Designing a minibinder against an IS200-like transposase

A surface that mixes aromatic rings with charged groups poses a chemical problem: a binder must cover the nonpolar parts while replacing the water that it strips from the polar ones. The site on this bacterial IS200-like transposase was such a surface, built from helices, strands and loops and rich in tyrosine, histidine, asparagine and arginine.

Target sequence: MPYRLNPSYANQFYHIYNRGNNRENIFFESRNYLYFLQRLLEIFNNKIDLIAYCLMPNHYHLTVIPLNDGEIEKAMQKISTGYTRAINKSLNRTGHLFSGRYKSKLIPDDNYLIHLVRYIHLNPVRAGLVDRLEDWEFSSYRE

Starting binder, 64 residues: MKYRRLRFVFPYKLKGEEREVTVYQEFEIDDDDEATIKSAEEAAADYAEMQADFLIEQIKEAEQ

Here is the predicted structure of the unmutated complex.
């Protein structure tokens, strides 16, 4: 591990993704989803624009634009640590909630972004959680 | 409006055997511009890879 992941750069679009350990859920009840979103918005405020999201029981997808270099790394560390501690306390569990560090990929152009956002919003229907995109309240589809 | 369906195949190993997972992605494009098609295909491929990784993890867990 001599090199770190590429840093995030200001005013570029990024796809952010992570999943739970060993198929385990990371969101167990409605208030978990809402708490995660609350933490996102508080920590992102004036630092990162949230463009699209979908929170699934065992993984999440975000599309974001950081306003300054390196903001994604800082924000996601705070979010992951804080959320894991809250869930562990609430469910009286210990250990890691996420399978590893979040994944980040630069979105190269607007056309790629359009198709990615469509795929992200389709997750709940393709996973069989709901019949219609608008029925999954933990995504940005309605917005 | 043109409809595209792409087939992606991702190899993996389990218990000394070589196996694969197939994922399909579908998208629509309004024109034949090569750059626009390339971007849609890149998004499809990248998303398919994420889906395949998830499926492979599930298969490995189920066979323990």
């Amino acid at each position: 591990m001599p090199y770190r992941l590429n840093p995030s750069y200001a005013n570029q679009f990024y796809h952010i993704y992570n999943r739970g350990n060993n198929r385990e859920n990371i969101f167990f009840e409605s208030r978990n989803y809402l708490y995660f979103l609350q933490r996102l918005l508080e920590i992102f405020n004036n630092k990162i624009d949230l463009i699209a999201y979908c929170l699934m029981p065992n993984h999440y997808h975000l599309t974001v634009i950081p306003l300054n270099d390196g903001e994604i790394e800082k924000a996601m560390q705070k979010i992951s640590t804080g959320y894991t501690r809250a869930i562990n306390k609430s469910l009286n569990r210990t250990g890691h909630l996420f399978s590893g560090r979040y994944k980040s990929k630069l979105i190269p152009d607007d056309n790629y972004l359009i198709h990615l956002v469509r795929y992200i919003h389709l997750n709940p229907v393709r996973a069989g959680l709901v019949d219609r995109l608008e029925d999954w309240e933990f995504s940005s589809y309605r917005e | 409006m043109k409809y595209r369906r792409l087939r992606f195949v991702f190899p993996y190993k389990l218990k000394g055997e070589e196996r694969e997972v197939t994922v399909y992605q579908e998208f629509e494009i309004d024109d034949d511009d090569e750059a626009t098609i390339k971007s849609a295909e890149e998004a499809a491929a990248d998303y398919a890879e994420m889906q395949a990784d998830f499926l492979i993890e599930q298969i490995k867990e189920a066979e323990q």

None of these binders was made or assayed; every structure and every effect on binding was computed.

The starting binder laid its helix across the site, with its second strand alongside. Each design was built from the best one so far, called the working design, and compared with it. Edits came in pairs, so their separate effects could only be inferred. Edited residues always belong to the binder.

1. Phe27 to Gln and Tyr47 to Ser had a strongly negative predicted effect. Phe27, on the second strand, had rested against the target's His115. Tyr47, in the middle of the helix, had packed against the target's His61, Leu116 and Tyr119 and hydrogen-bonded to its Asn123. No reliable binding arrangement emerged for the variant. Both edits replaced an aromatic ring with a polar group, and serine is far too short to fill the space of a tyrosine, so lost packing was a likely cause. The starting binder remained the working design.

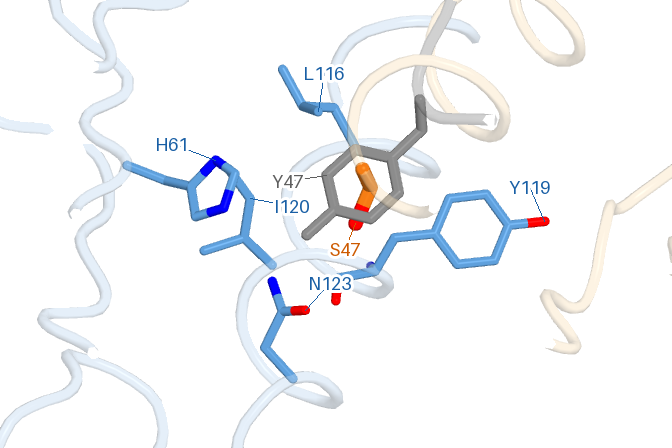
Tyr47 to Ser, with the old side chain in gray, the new one in orange, and the target's His61, Leu116, Tyr119, Ile120 and Asn123 in blue. Throughout, dashed lines are the polar contacts of just the one model drawn; the text follows the consensus of the predictions, so the two can differ.

2. Glu42 to Val with Asp46 to Val gave a poorer predicted binder, which was set aside. Both helix residues had leaned on the target's Tyr112, and Asp46 had also hydrogen-bonded to it and formed a salt bridge with the target's Lys105. The variant could not be placed with confidence. Valine offers no polar group to either partner, and its branching near the backbone suits a helix poorly; either property may have mattered.

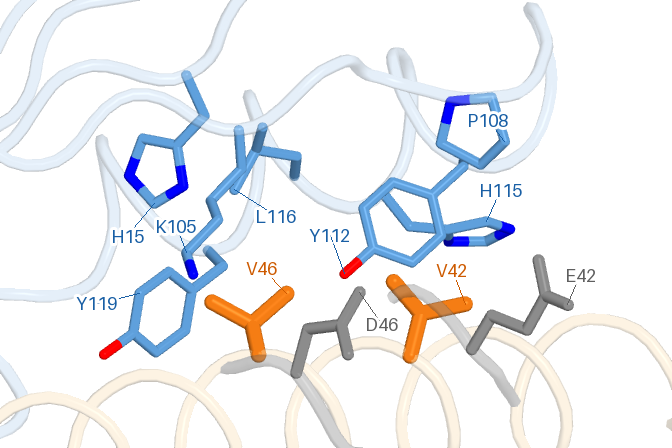
Asp46 to Val and Glu42 to Val, shown with target residues including Lys105 and Tyr112.

3. Asp46 to Asn and Glu61 to Met were predicted to be damaging and were dropped. Asparagine kept the shape of Asp46 but not the charge that had paired with the target's Lys105. Glu61, at the helix's far end, had touched the target's loop residue Asn22. The new binding position was uncertain, but both edits removed an acid without supplying much extra surface in return.

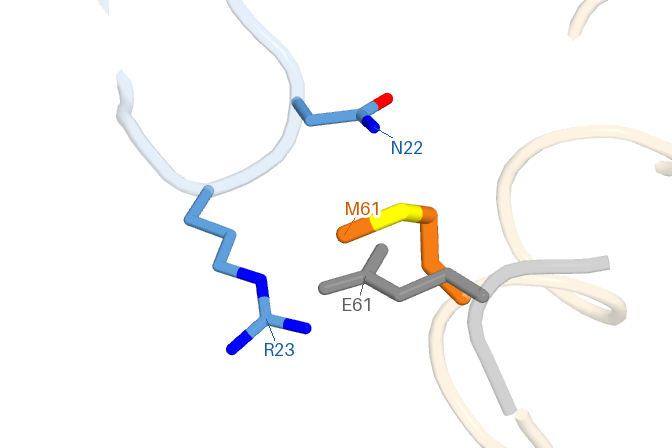
Glu61 to Met beside the target's Asn22 and Arg23.

4. For Ser39 to Arg with Tyr47 to Asn, the predicted effect was negative, and the working design stood. Ser39, early in the helix, had hydrogen-bonded to the target's Asp109 and sat against its Asn111. Arginine might seem a natural partner for aspartate, but no dependable model of the complex resulted. It may have been too long for so close a contact, while asparagine probably could not cover the surface that the Tyr47 ring had covered.

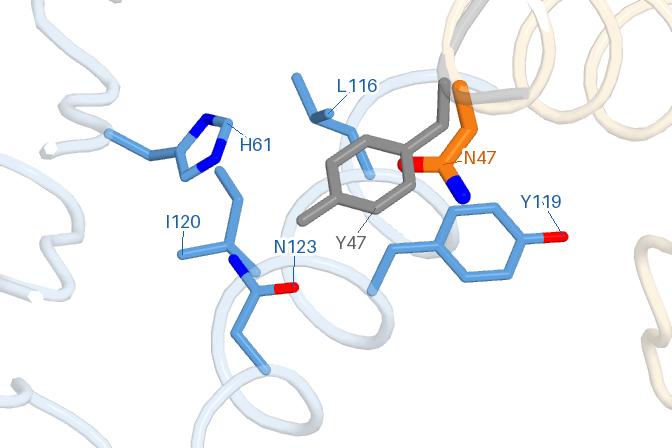
Tyr47 to Asn, overlaid on the working design's pose, among the target's His61, Leu116, Tyr119, Ile120 and Asn123.

5. Glu28 to Ala and Glu57 to Arg produced a much poorer predicted binder and were discarded. Glu28, on the strand, had only grazed the target's His115 and Arg118, whereas Glu57, late in the helix, had formed a salt bridge with its Arg19. The variant found no convincing placement. The charge reversal was the stronger suspect, since it would set one arginine against another.

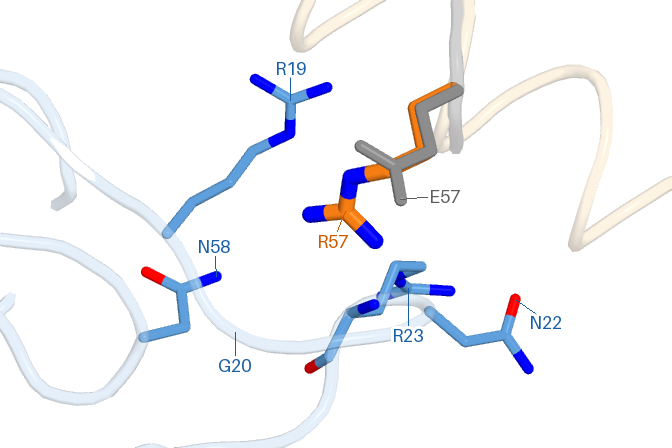
Glu57 to Arg, superimposed on the working design's pose, near the target's Arg19, Asn22, Arg23 and Asn58.

6. Glu57 to Met together with Glu61 to Leu was predicted to be severely damaging, and neither edit was kept. The glutamates had met the target's Arg19 and Asn22, respectively, and how their replacements would sit was unresolved. Two nonpolar side chains would leave this polar, arginine-bearing patch without its acidic partners, which suggested that neutralizing the helix end could be costly too.

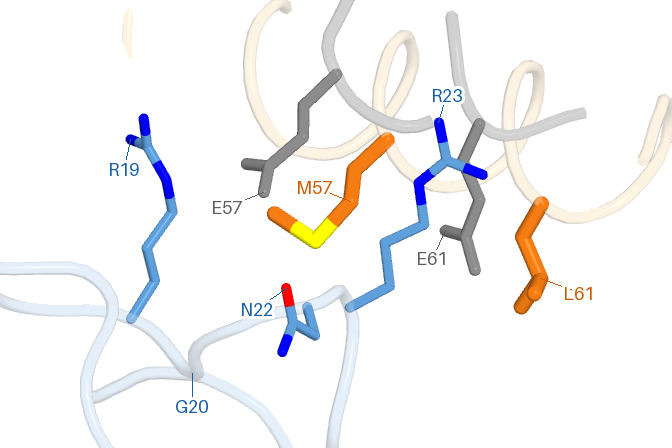
Glu57 to Met and Glu61 to Leu by the target's Arg19, Gly20, Asn22 and Arg23.

7. The predicted effect of Ala44 to Phe with Glu61 to Ile was sharply negative, leaving the working design unchanged. Ala44, on the helix, had lain against the target's Tyr119, and Glu61 against its Asn22. There was no trustworthy pose to inspect. Where a methyl group already reaches the target, a phenyl ring may have no room, although the loss of Glu61 could also have contributed.

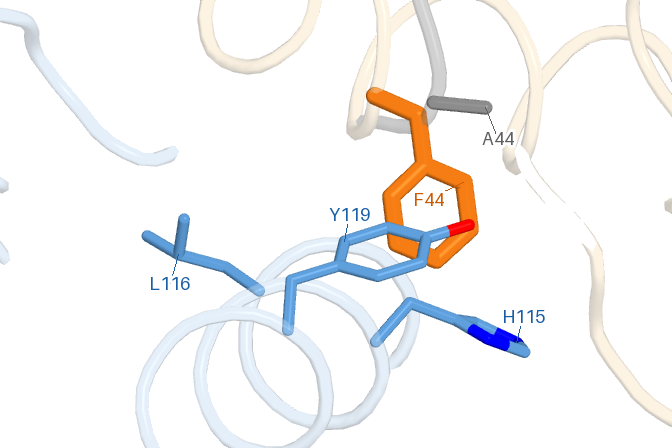
Ala44 to Phe, placed on the working design's pose, with the target's His115, Leu116 and Tyr119.

8. Ala40 to Arg and Glu61 to Tyr made a far poorer predicted binder, also set aside. Ala40 had brought the helix close to the target's His115, and Glu61 had met its Asn22. With the variant's position in doubt, crowding was one plausible explanation. The pair also made the binder more positive, opposite a site already carrying several basic residues.

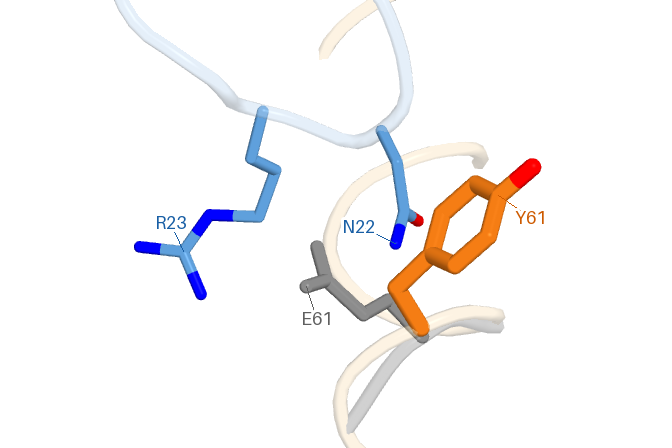
Glu61 to Tyr, laid onto the working design's pose, next to the target's Asn22 and Arg23.

9. Ala40 to Lys with Tyr47 to Asn was predicted to be very damaging and was not retained. The edits altered the snug contact with the target's His115 and removed the ring lying on its His61, Leu116 and Tyr119. Again no clear pose emerged. Design 4 shared Asn47 and lost less, hinting that a long basic side chain was even less welcome at binder position 40 than at 39.

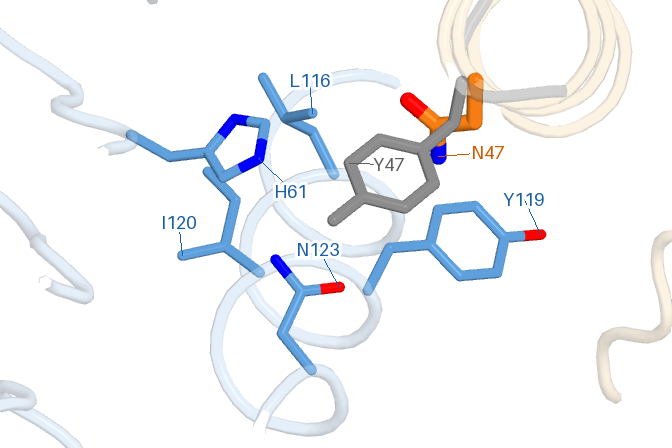
Tyr47 to Asn, mapped onto the working design's pose, facing the target's His61, Leu116, Tyr119 and Asn123.

10. Ala43 to Trp and Asp46 to Trp had a negative predicted effect, so the starting binder was kept. These residues, a helical turn apart, had both touched the target's Tyr112, and Asp46 had paired with its Lys105. The modelled complex was unreliable. Two bulky indoles may have been more than this space could hold, particularly where only alanine had been.

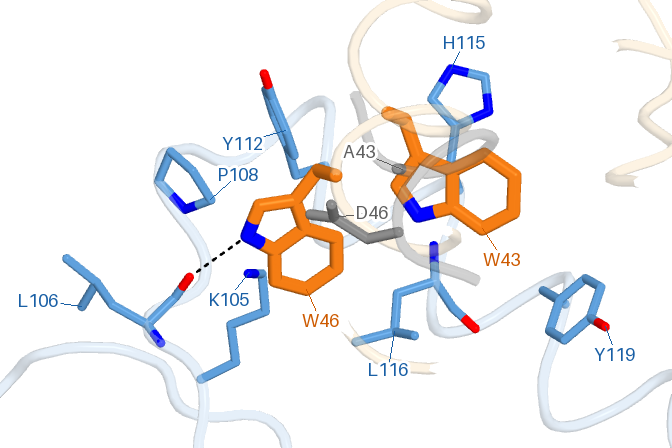
Asp46 to Trp and Ala43 to Trp, with target residues including Lys105, Tyr112, His115 and Leu116.

11. Thr36 to Ser and Asp46 to Tyr gave a better predicted binder, which became the working design. Ser36, near the start of the helix, kept the backbone hydrogen bond to the target's Asn111 but lost the packing of threonine. Tyr46 gave up the salt bridge and the hydrogen bond to the target's Tyr112. Instead it packed against the target's His15, Lys105, Tyr112 and Leu116 and hydrogen-bonded to His15. A charge was therefore not essential here. The gain probably came from a ring that covered more surface while still ending in a hydroxyl, a combination that valine, asparagine and tryptophan lacked.

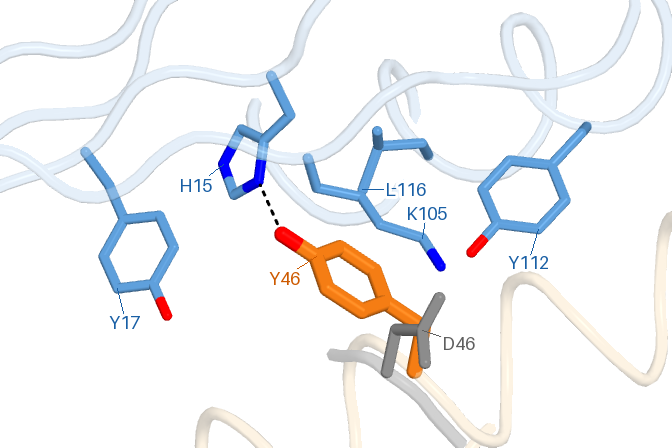
Asp46 to Tyr among the target's His15, Tyr17, Lys105, Tyr112 and Leu116.

12. Tyr47 to Trp with Glu57 to Asp was predicted to be advantageous, and both edits were carried forward. In the working design, Tyr47 had hydrogen-bonded to the target's His61 and Asn123 and packed on its His61, Leu116, Tyr119 and Ile120. Trp47 lost those bonds but packed against all of these residues, suggesting that a broad ring mattered more than a hydroxyl here. Asp57 kept the salt bridge to the target's Arg19 and also paired with its Arg23. Elsewhere, the binder's Asp30 gained a salt bridge to the target's Arg118, while the binder's Gln25, Ala44 and Met50 lost their hold on the target's Arg126, Tyr119 and Tyr17, respectively. Neither edit could be credited alone.

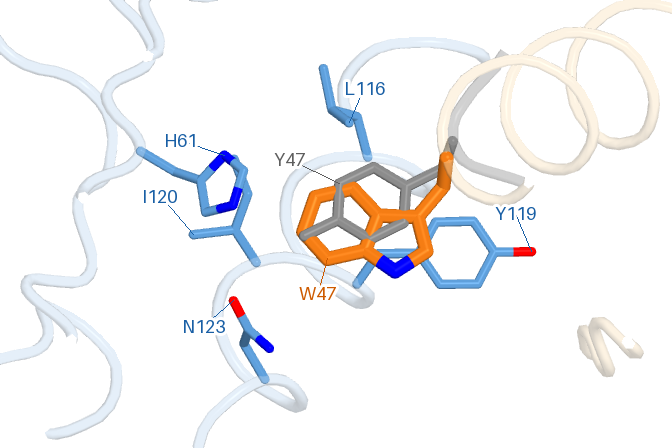
Tyr47 to Trp against the target's His61, Leu116, Tyr119, Ile120 and Asn123.

13. Ala43 to Val and Asp57 to Glu were predicted to be tolerated, with essentially no change, and were not adopted. Val43 extended alanine's contact with the target's Tyr112 to its His115, Leu116 and Tyr119. Glu57 kept the bridge to the target's Arg19 but lost its Arg23. Other contacts shifted: the binder's Glu26 gained a backbone hydrogen bond to the target's Arg126, for example, while the binder's Ser39 lost its bond to the target's Asp109. Gains and losses may have cancelled.

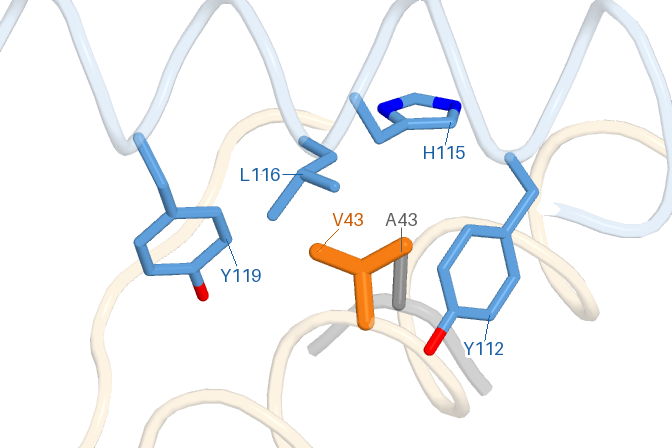
Ala43 to Val beside the target's Tyr112, His115, Leu116 and Tyr119.

14. Phe54 to Gln with Glu61 to Met yielded a poorer predicted binder and was dropped. Phe54, on the helix, had by now only brushed the target's Arg19 and Asn58, and Glu61 had rested on its Arg23. The variant bound in a different modelled pose, with Gln54 against the target's Asn123 and Arg126 and Met61 against its Leu129. The original residues may have helped to fix the helix's position, though the contacts did not reveal which mattered more.

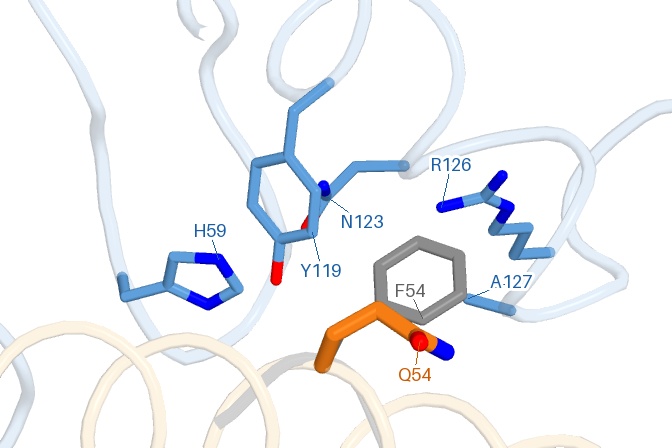
Phe54 to Gln, with the earlier binder laid onto the new pose, near the target's His59, Tyr119, Asn123 and Arg126.

15. Glu26 to Ala and Ser39 to Lys had a large negative predicted effect, and the working design stayed. Glu26, on the strand, had made only slight contact with the target's Tyr119. Ser39 had hydrogen-bonded to the target's Asp109 while tucked against its Asn111 and Tyr112. The variant lacked a credible pose. As in design 4, a long basic side chain probably fitted badly in the place of serine, despite the nearby acid.

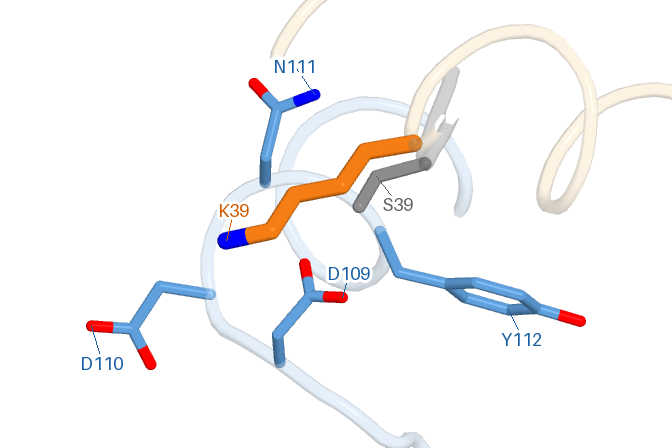
Ser39 to Lys, overlaid on the working design's pose, by the target's Asp109, Asp110, Asn111 and Tyr112.

16. Glu28 to Arg with Ala44 to Ser was a better predicted binder and took over as the working design. Ala44 had scarcely reached the target's Tyr119; Ser44 packed against it and hydrogen-bonded to it, and the binder's Glu26 gained a backbone hydrogen bond to the same residue. A small hydroxyl plausibly suited a gap too tight for phenylalanine. Arg28 replaced a marginal contact with a positive charge close to the target's Arg118, which should be repulsive, so its contacts did not explain the gain.

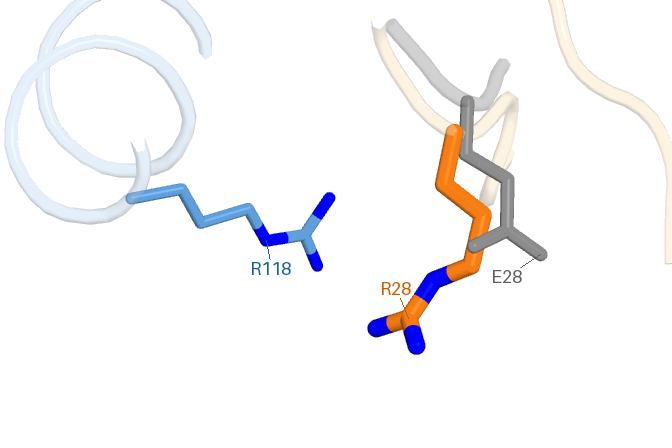
Glu28 to Arg near the target's Arg118.

17. Gln25 to Leu and Phe27 to Leu had a roughly neutral predicted effect and were not carried forward. On the strand, Leu25 packed on the target's Tyr119 and Leu27 on its His115, as their predecessors had. The binder's Arg28 gained a backbone hydrogen bond to the target's Arg118 and the binder's Met50 regained the target's Tyr17, but the backbone bond from Glu26 was lost. Position 27 apparently did not require an aromatic ring.

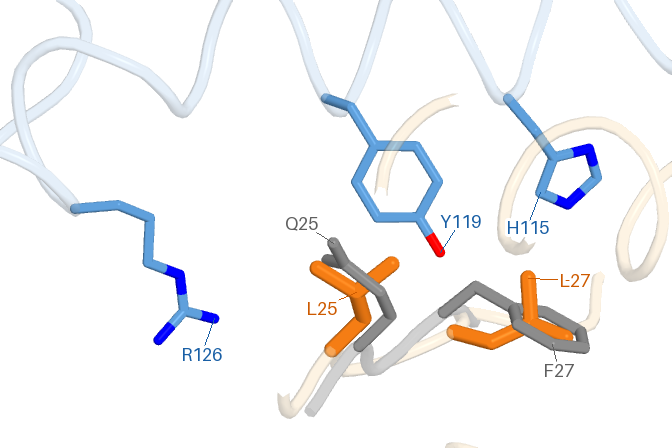
Phe27 to Leu and Gln25 to Leu with the target's His115, Tyr119 and Arg126.

The best overall was design 16, a far better predicted binder than the start, with a confidently modelled interface. It carried Glu28 to Arg, Thr36 to Ser, Ala44 to Ser, Asp46 to Tyr, Tyr47 to Trp and Glu57 to Asp.

Final binder: MKYRRLRFVFPYKLKGEEREVTVYQEFRIDDDDEASIKSAEEASAYWAEMQADFLIDQIKEAEQ

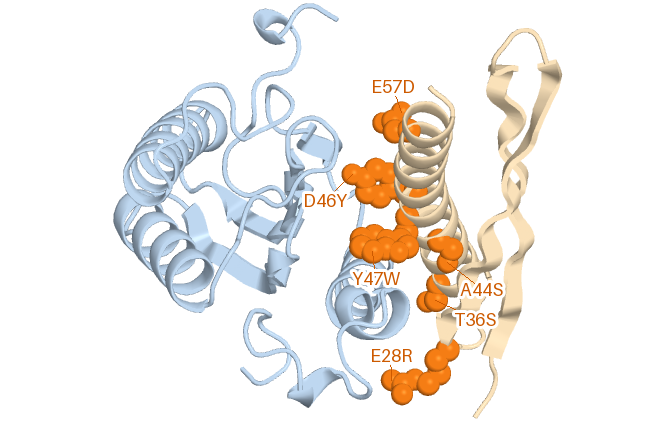
The whole final complex, with the target in pale blue, the binder in pale orange and the side chains that differ from the start as orange spheres.

For this target, the predictions favored an aromatic center on the binder's helix: tyrosine at 46, reaching the target's His15, Lys105, Tyr112 and Leu116, and a large ring at 47, covering its His61, Leu116, Tyr119, Ile120 and Asn123. Around that center they favored small side chains: serine at 39 for the target's Asp109, alanine at 40 for its His115, alanine or valine at 43 for its Tyr112, and serine at 44 for its Tyr119. On the strand, phenylalanine or leucine at 27 suited the target's His115. They also favored acids at binder positions 57 and 61, which in the final model paired with the target's Arg19 and Arg23.

With the caution that no edit was tried alone, the predictions argued against shrinking the ring at 47, putting long basic residues at 39 or 40, putting large rings at 43 or 44, and removing or reversing the negative charge at the helix's far end.